Interviewer: The target is the bacterial acyl-CoA thioesterase YigI: MQTENPDFRRKVQEIFDRAAFIEDVGISVSGIGVGWCETTLAVMPKHLQQNDYVHAGVLATMADHTAGGAAASVVKEDQVVLSVEFKINLLRPAIGELLRCKANLLKAGRTLIVAESEVFARAGAQEKLVAKATVTLAVVNR

The starting binder has 65 residues: NLNYRNAMEIIALVIAQYKEAADNGDDEGEIEEDDKQILLSIARKALDAGVIGEETFEEIKAELQ

Co-folded model of the target and the binder:
Amino acid sequence: MQTENPDFRRKVQEIFDRAAFIEDVGISVSGIGVGWCETTLAVMPKHLQQNDYVHAGVLATMADHTAGGAAASVVKEDQVVLSVEFKINLLRPAIGELLRCKANLLKAGRTLIVAESEVFARAGAQEKLVAKATVTLAVVNR
Amino acid sequence: NLNYRNAMEIIALVIAQYKEAADNGDDEGEIEEDDKQILLSIARKALDAGVIGEETFEEIKAELQ
């Protein structure tokens, strides 16, 4: 996997830093590479749905934005990526004090990028896959 | 379906930017074939969902050939 932007780490970090919603939710970057991105979230009461599981909206937000980070790592400086569609499967109840999301590119075309995000919930020493998404992103010139 | 309306707007934007690039003689003025197939798949979903009509779908299909 190659990148069109030698400064991709800064570009990916900016996608998180400039997104007020992502900052408010509390999603942080924990790793950036060419064609991948990793994020974490410390689970707080505001993230919980009515039965004390992490809300599906939090999982979807994390999966989508982390996929955007992975895609942004391979596009040109003057390009942006926009989510066209994604599907998320909620595989297990999301229970724990920490979420971790890893996104990897499945296809890095000039027009479309397809990414896969995996969201894990950690409870103590145990980590379980709780959600998996496939995200299609368009490469658009700014 | 709101997701398909936003997706159709993005597809139109993509098509427009590639047409502009091609008109300017840009090396990247052509959409790759596997990207065309993905775009067409999304447009087919929008047609099946009733977000676009057959005439709009055929126009998109023609634009991607």
């Amino acid at each position: 996997m190659q990148t069109e932007n030698p400064d991709f780490r800064r570009k990916v970090q900016e996608i998180f830093d400039r997104a007020a919603f992502i900052e408010d939710v509390g999603i942080s970057v924990s790793g950036i590479g060419v064609g991948w991105c990793e994020t974490t979230l410390a689970v707080m009461p505001k993230h919980l749905q009515q039965n004390d599981y992490v809300h599906a909206g939090v999982l979807a937000t994390m999966a989508d934005h982390t996929a955007g980070g992975a895609a942004a790592s391979v596009v040109k400086e003057d390009q942006v990526v926009l989510s066209v569609e994604f599907k998320i499967n909620l595989l297990r109840p999301a229970i724990g004090e920490l979420l971790r999301c890893k996104a990897n590119l499945l296809k890095a075309g000039r027009t479309l990028i397809v990414a896969e995000s995996e969201v894990f919930a950690r409870a103590g020493a145990q980590e379980k896959l709780v959600a998996k998404a496939t995200v299609t992103l368009a490469v658009v010139n700014r | 379906n709101l997701n398909y309306r936003n997706a159709m707007e993005i597809i139109a934007l993509v098509i427009a930017q590639y047409k502009e690039a091609a008109d300017n003689g840009d090396d990247e003025g052509e959409i790759e074939e596997d990207d065309k197939q993905i775009l067409l798949s999304i447009a087919r979903k929008a047609l099946d969902a009733g977000v676009i009509g057959e005439e709009t779908f055929e126009e998109i299909k023609a634009e991607l050939q």

Where do they meet?

Designer: On target strands carrying Val84, Glu85, Lys107, Leu112 and Val140, and loops carrying Lys76, Arg110 and Thr111. The binder offers two helices and their connecting loop. Every residue I number above 65 is the target's; the rest are the binder's. All structures and binding changes here are computed, not measured.

Interviewer: The candidate with p.Glu28Met and p.Glu32Asp binds about as well as the starting design, our incumbent. True or false?

Designer: True, as predicted, so the incumbent stays. Met28 trades a salt bridge with Lys76 for a backbone hydrogen bond to Arg110. The shorter Asp32 keeps only its salt bridge to Arg110, and Asp34 loses its bridge to Lys107. The contacts don't explain why these losses cost so little.

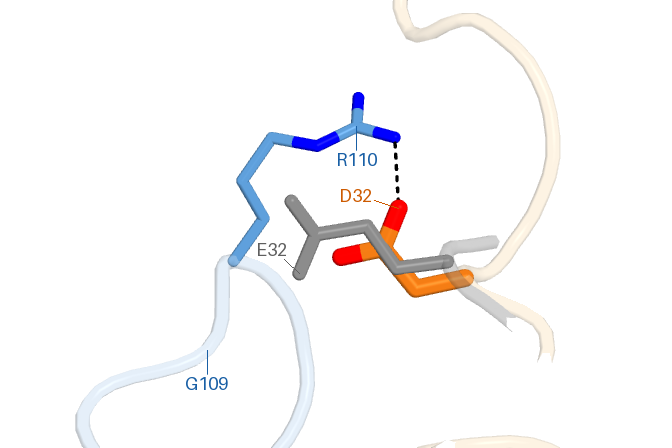
The p.Glu32Asp edit near Gly109 and Arg110, with the old side chain gray, the new one orange and target residues blue. In every panel, a dashed line is a polar contact in that particular model; the discussion ignores those that don't recur across predictions.

Interviewer: Do p.Glu32Met and p.Ile38Val leave binding better or worse?

Designer: Neither, by prediction, and neither edit is kept. Methionine cannot form Glu32's salt bridge to Arg110, and valine shortens the side chain lying against Lys107 and Leu112. The candidate's placement is too uncertain to say what compensates.

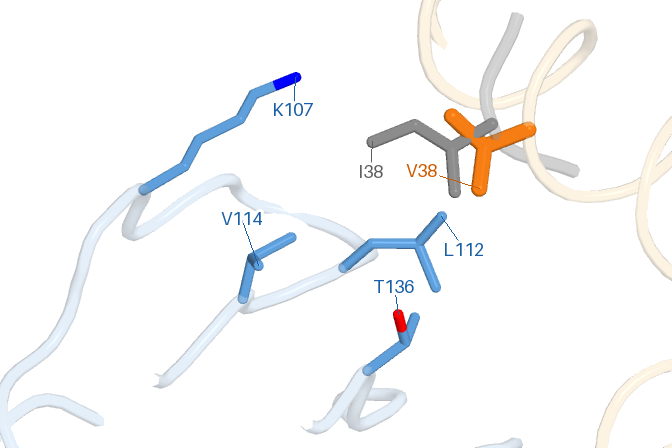
The p.Ile38Val edit with Lys107, Leu112, Val114 and Thr136.

Interviewer: I need something at least as good as the incumbent. Do p.Ile10Val, p.Gln17Trp and p.Ile42Asn clear that bar?

Designer: No, predicted binding falls short. In the incumbent, both isoleucines touch Val84, while Gln17 rests on Val140 and hydrogen-bonds to Asn141's backbone. Losing that amide or putting polar asparagine beside Val84 could hurt, but no reliable pose emerges.

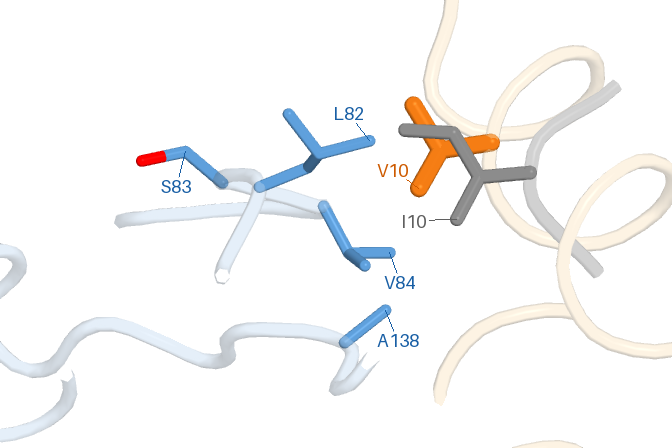
The p.Ile10Val edit with Leu82, Ser83, Val84 and Ala138.

Interviewer: Is p.Val14Trp with p.Tyr18Phe worth pursuing?

Designer: No, it is predicted to bind worse. Val14 only grazes Thr111 and Ala138, but tryptophan may be too large there. Phenylalanine lacks the hydroxyl Tyr18 can offer Thr111. With the pose uncertain, either could be responsible.

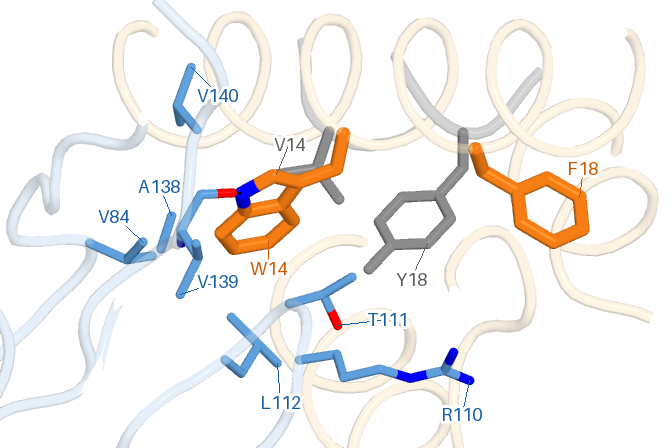
The p.Val14Trp and p.Tyr18Phe edits near Val84, Thr111 and Ala138.

Interviewer: Say whether p.Ile10Val, p.Val14Ala and p.Tyr18Phe together hurt or help.

Designer: They hurt predicted binding. All three trim the first helix where it faces Val84 and Thr111, perhaps leaving it too loosely fitted. The new contacts are unresolved.

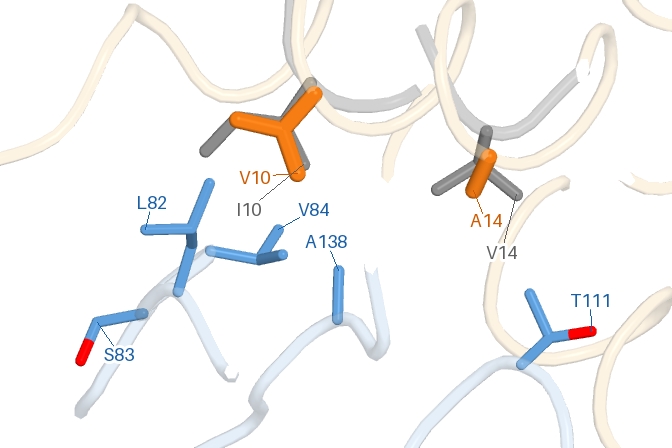
The p.Ile10Val and p.Val14Ala edits near Val84, Thr111 and Ala138.

Interviewer: With p.Asn6Asp and p.Ile31Thr, binding stays about equal. True or false?

Designer: False; the prediction is worse. Asn6, which brushes Ser83, becomes charged, and Ile31, which leans on Thr111, becomes smaller and more polar. Without a trustworthy pose I cannot separate the two.

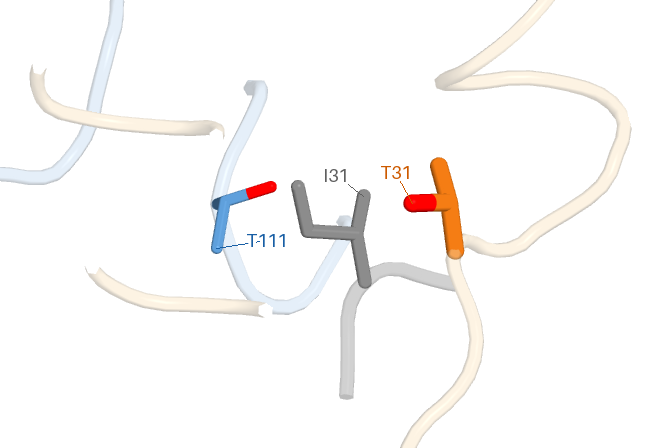
The p.Ile31Thr edit beside Thr111.

Interviewer: Better or worse with p.Gln17Asn and p.Glu32Asp?

Designer: Worse, in the model. Both keep their functional group but lose a carbon of reach. Asp32 was tolerated earlier, so I suspect Asn17 cannot reach Asn141's backbone, though the pose is too doubtful to confirm it.

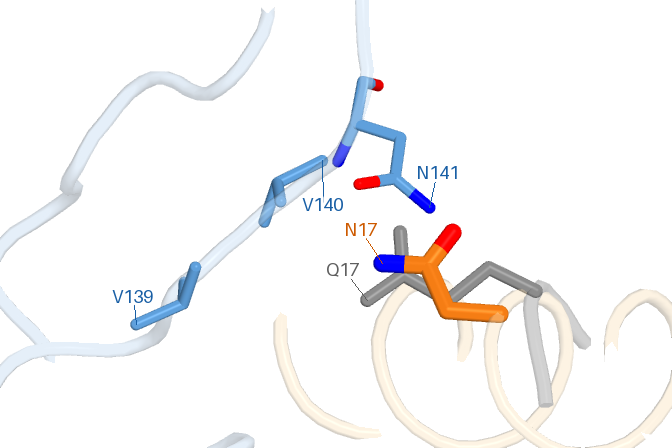
The p.Gln17Asn edit with Val139, Val140 and Asn141.

Interviewer: Does p.Leu13Phe with p.Asp34Tyr at least match the incumbent?

Designer: No, it is expected to bind less well. Tyrosine gives up Asp34's charge pairing with Lys107, and phenylalanine puts a rigid ring where Leu13 meets Val140. Where the rings settle is unclear.

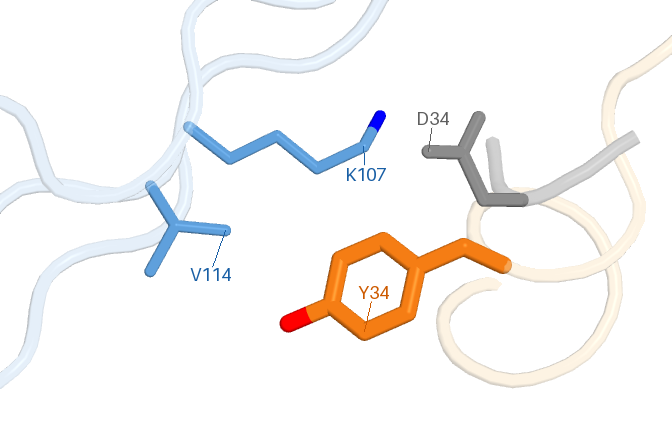
The p.Asp34Tyr edit with Lys107 and Val114.

Interviewer: Is the candidate with p.Asn3Gln, p.Tyr18His and p.Glu32Pro worth pursuing?

Designer: Not for binding, which is predicted to be about unchanged, so the incumbent stays. Proline removes Glu32's charge pairing with Arg110, while the other edits alter side chains near Val84 and Thr111. Gains and losses may cancel, but the pose is undetermined.

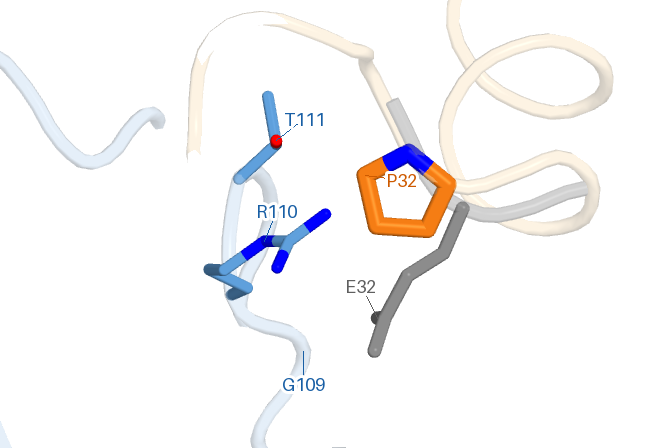
The p.Glu32Pro edit with Gly109, Arg110 and Thr111.

Interviewer: Do p.Asn3Gln and p.Tyr18His alone hurt or help?

Designer: They help predicted binding, and this becomes the incumbent. Position 3 moves from grazing Val84 to grazing Glu85 and Phe86. His18 lacks Tyr18's steady hold on Thr111, and Asp35 loses a hydrogen bond to that residue, but Val14 now settles against it. The smaller ring may let the helix sit closer, though the contacts hardly explain the gain. The previous candidate differs only by Pro32, which evidently cancelled the benefit.

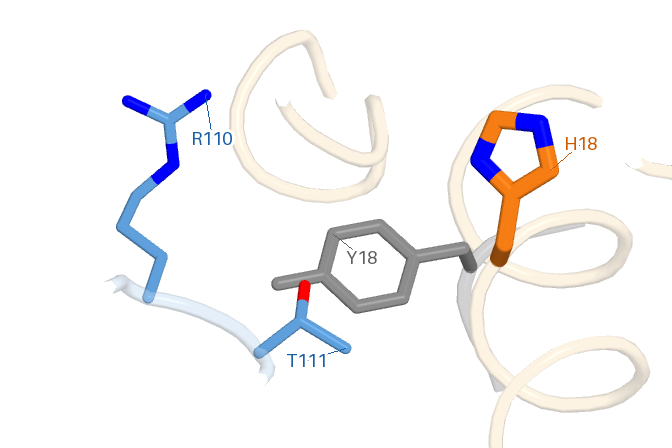
The p.Tyr18His edit with Arg110 and Thr111.

Interviewer: Adding p.Ile10Tyr and p.Leu39Gly leaves binding about equal. True or false?

Designer: False; it is predicted to be far worse. Glycine removes the side chain covering Leu112 and tends to destabilize helices, while tyrosine may crowd Val84. There is no dependable pose to check this against.

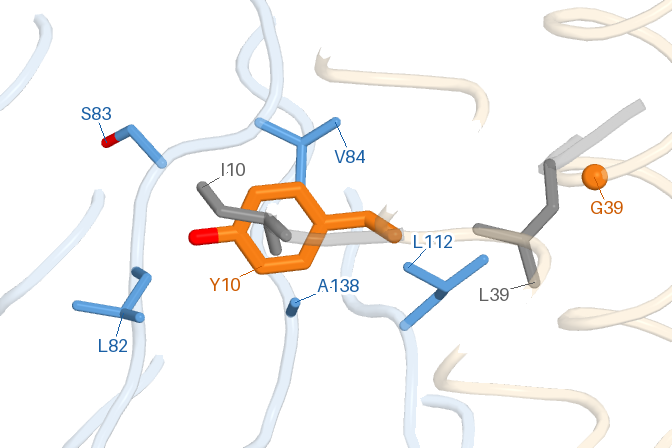
The p.Ile10Tyr and p.Leu39Gly edits near Val84 and Leu112.

Interviewer: Tell me whether p.Leu39Lys with p.Ile42Leu binds better or worse.

Designer: Far worse, computationally, with an uncertain pose. Leucine reshapes the side chain beside Glu85 but keeps its chemistry. Lysine brings a charge to hydrophobic Leu112, which seems the likelier problem.

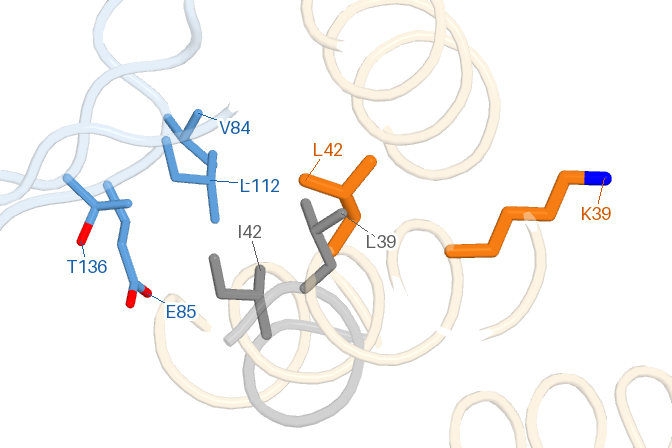
The p.Ile42Leu and p.Leu39Lys edits, laid onto the incumbent's pose, near Val84, Glu85 and Leu112.

Interviewer: Do p.Gln17Tyr, p.Ile31Phe and p.Leu39Tyr meet the incumbent's standard?

Designer: No, they are predicted to fall far below it. Aromatic rings replace the contacts with Val140, Asn141, Thr111 and Leu112, and their placement is unresolved. All the candidates replacing Leu39 fare very poorly, suggesting that its size and hydrophobicity both matter, although it never changes alone.

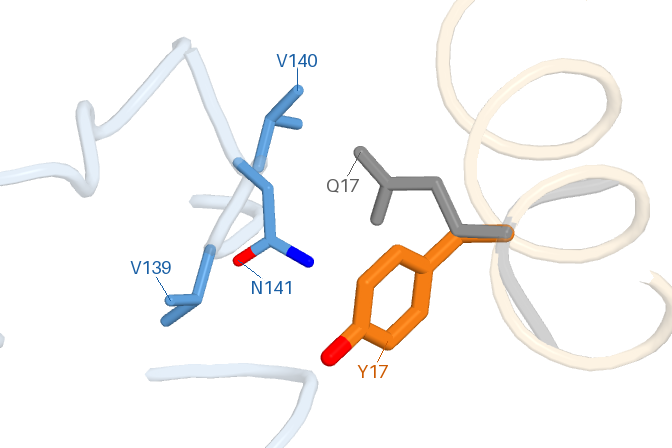
The p.Gln17Tyr edit, laid onto the incumbent's pose, with Val139, Val140 and Asn141.

Interviewer: Is p.Glu9Arg with p.Ile10Val worth pursuing?

Designer: Yes, modelled binding improves, and both edits join the incumbent. Position 9 has no lasting target contact before or after. Val10 touches Leu82 as well as Val84. Gln3 now lies against Glu85 and hydrogen-bonds to Phe86's backbone, and Asn6 bonds to Ser83's backbone, while Leu13 leaves Val140. The helix may be seating closer to that strand. Val10 also appeared in weaker candidates, so its effect probably depends on its company.

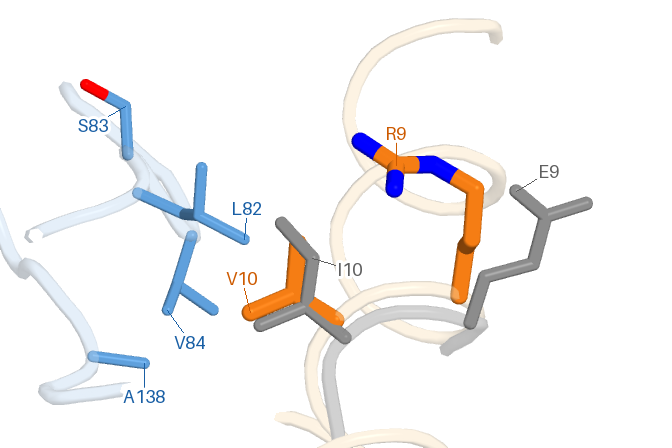
The p.Ile10Val and p.Glu9Arg edits with Leu82, Ser83, Val84 and Ala138.

Interviewer: Do p.Ala21Met, p.Asp27Pro and p.Glu30Pro hurt or help?

Designer: They help greatly in the prediction, and all are carried forward. Met21 gains a light touch on Asn141, and position 27 still has no steady target contact. Glu30 had come to merely skim Arg110, whereas Pro30 hydrogen-bonds to it through the binder's backbone. Leu13 regains Val140, His18 meets Thr111 and Glu28 leans on Arg110, although Asn6's bond and Ile31's packing are lost. The prolines may stiffen the loop in a suitable shape, but no edit is isolated.

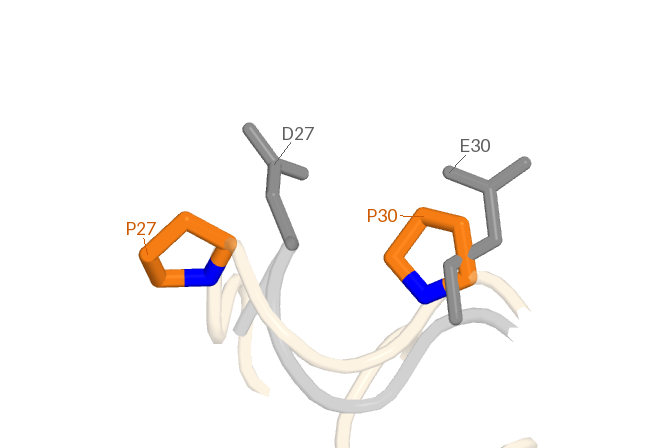
The p.Glu30Pro and p.Asp27Pro edits, with no target residue close enough to be drawn.

Interviewer: With p.Val14Arg, p.Ile31Ala and p.Asp35Glu, binding is about equal. True or false?

Designer: False; the prediction is far worse. Ile31 has little contact left to lose, but arginine puts bulk and charge where Val14 meets Thr111. Glutamate may overshoot Asp35's salt bridge to Lys107 and its hydrogen bonds to the backbone of Arg110 and Thr111. The pose is unreliable, so these remain inferences.

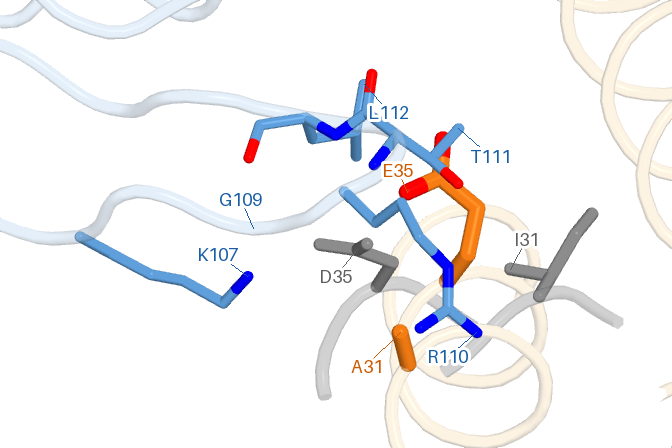
The p.Asp35Glu and p.Ile31Ala edits, laid onto the incumbent's pose, near Lys107, Arg110 and Thr111.

Interviewer: Which design is best overall?

Designer: The incumbent, carrying p.Asn3Gln, p.Glu9Arg, p.Ile10Val, p.Tyr18His, p.Ala21Met, p.Asp27Pro and p.Glu30Pro. It has a confidently modelled interface and is predicted to bind far better than the start: NLQYRNAMRVIALVIAQHKEMADNGDPEGPIEEDDKQILLSIARKALDAGVIGEETFEEIKAELQ

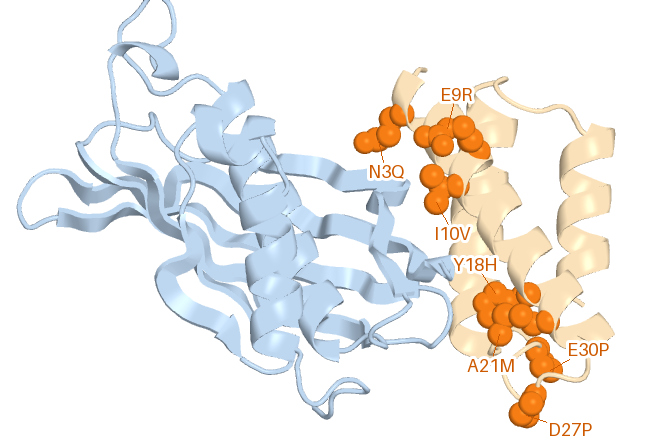
The final complex, with the target pale blue, the binder pale orange and side chains that differ from the start as orange spheres.

Interviewer: What does this target want from a binder?

Designer: The predictions favor modest aliphatic side chains against the strands and the adjoining loop: Ala7 and Val10 on Val84, Leu13 on Val140, Val14 on Thr111, and Ile38 and Leu39 on Leu112. They favor polar groups with suitable reach: Gln3 to Phe86's backbone, Gln17 to the backbone of Val139 and Asn141, and His18, which in the final model hydrogen-bonds to Thr111.

Charges pair up too: Glu28 with Lys76, Glu32 with Arg110, Asp35 with Lys107, and Lys45 with Glu85, though the first two look replaceable. Proline appears to suit loop positions 27 and 30, but not 32.

Candidates are predicted to suffer when they put large rings at 10, 13, 14 or 17, replace Leu39, or pair a longer acid at 35 with a charge at 14. Because the edits come in groups, those warnings are firmer for the combinations than for any single residue.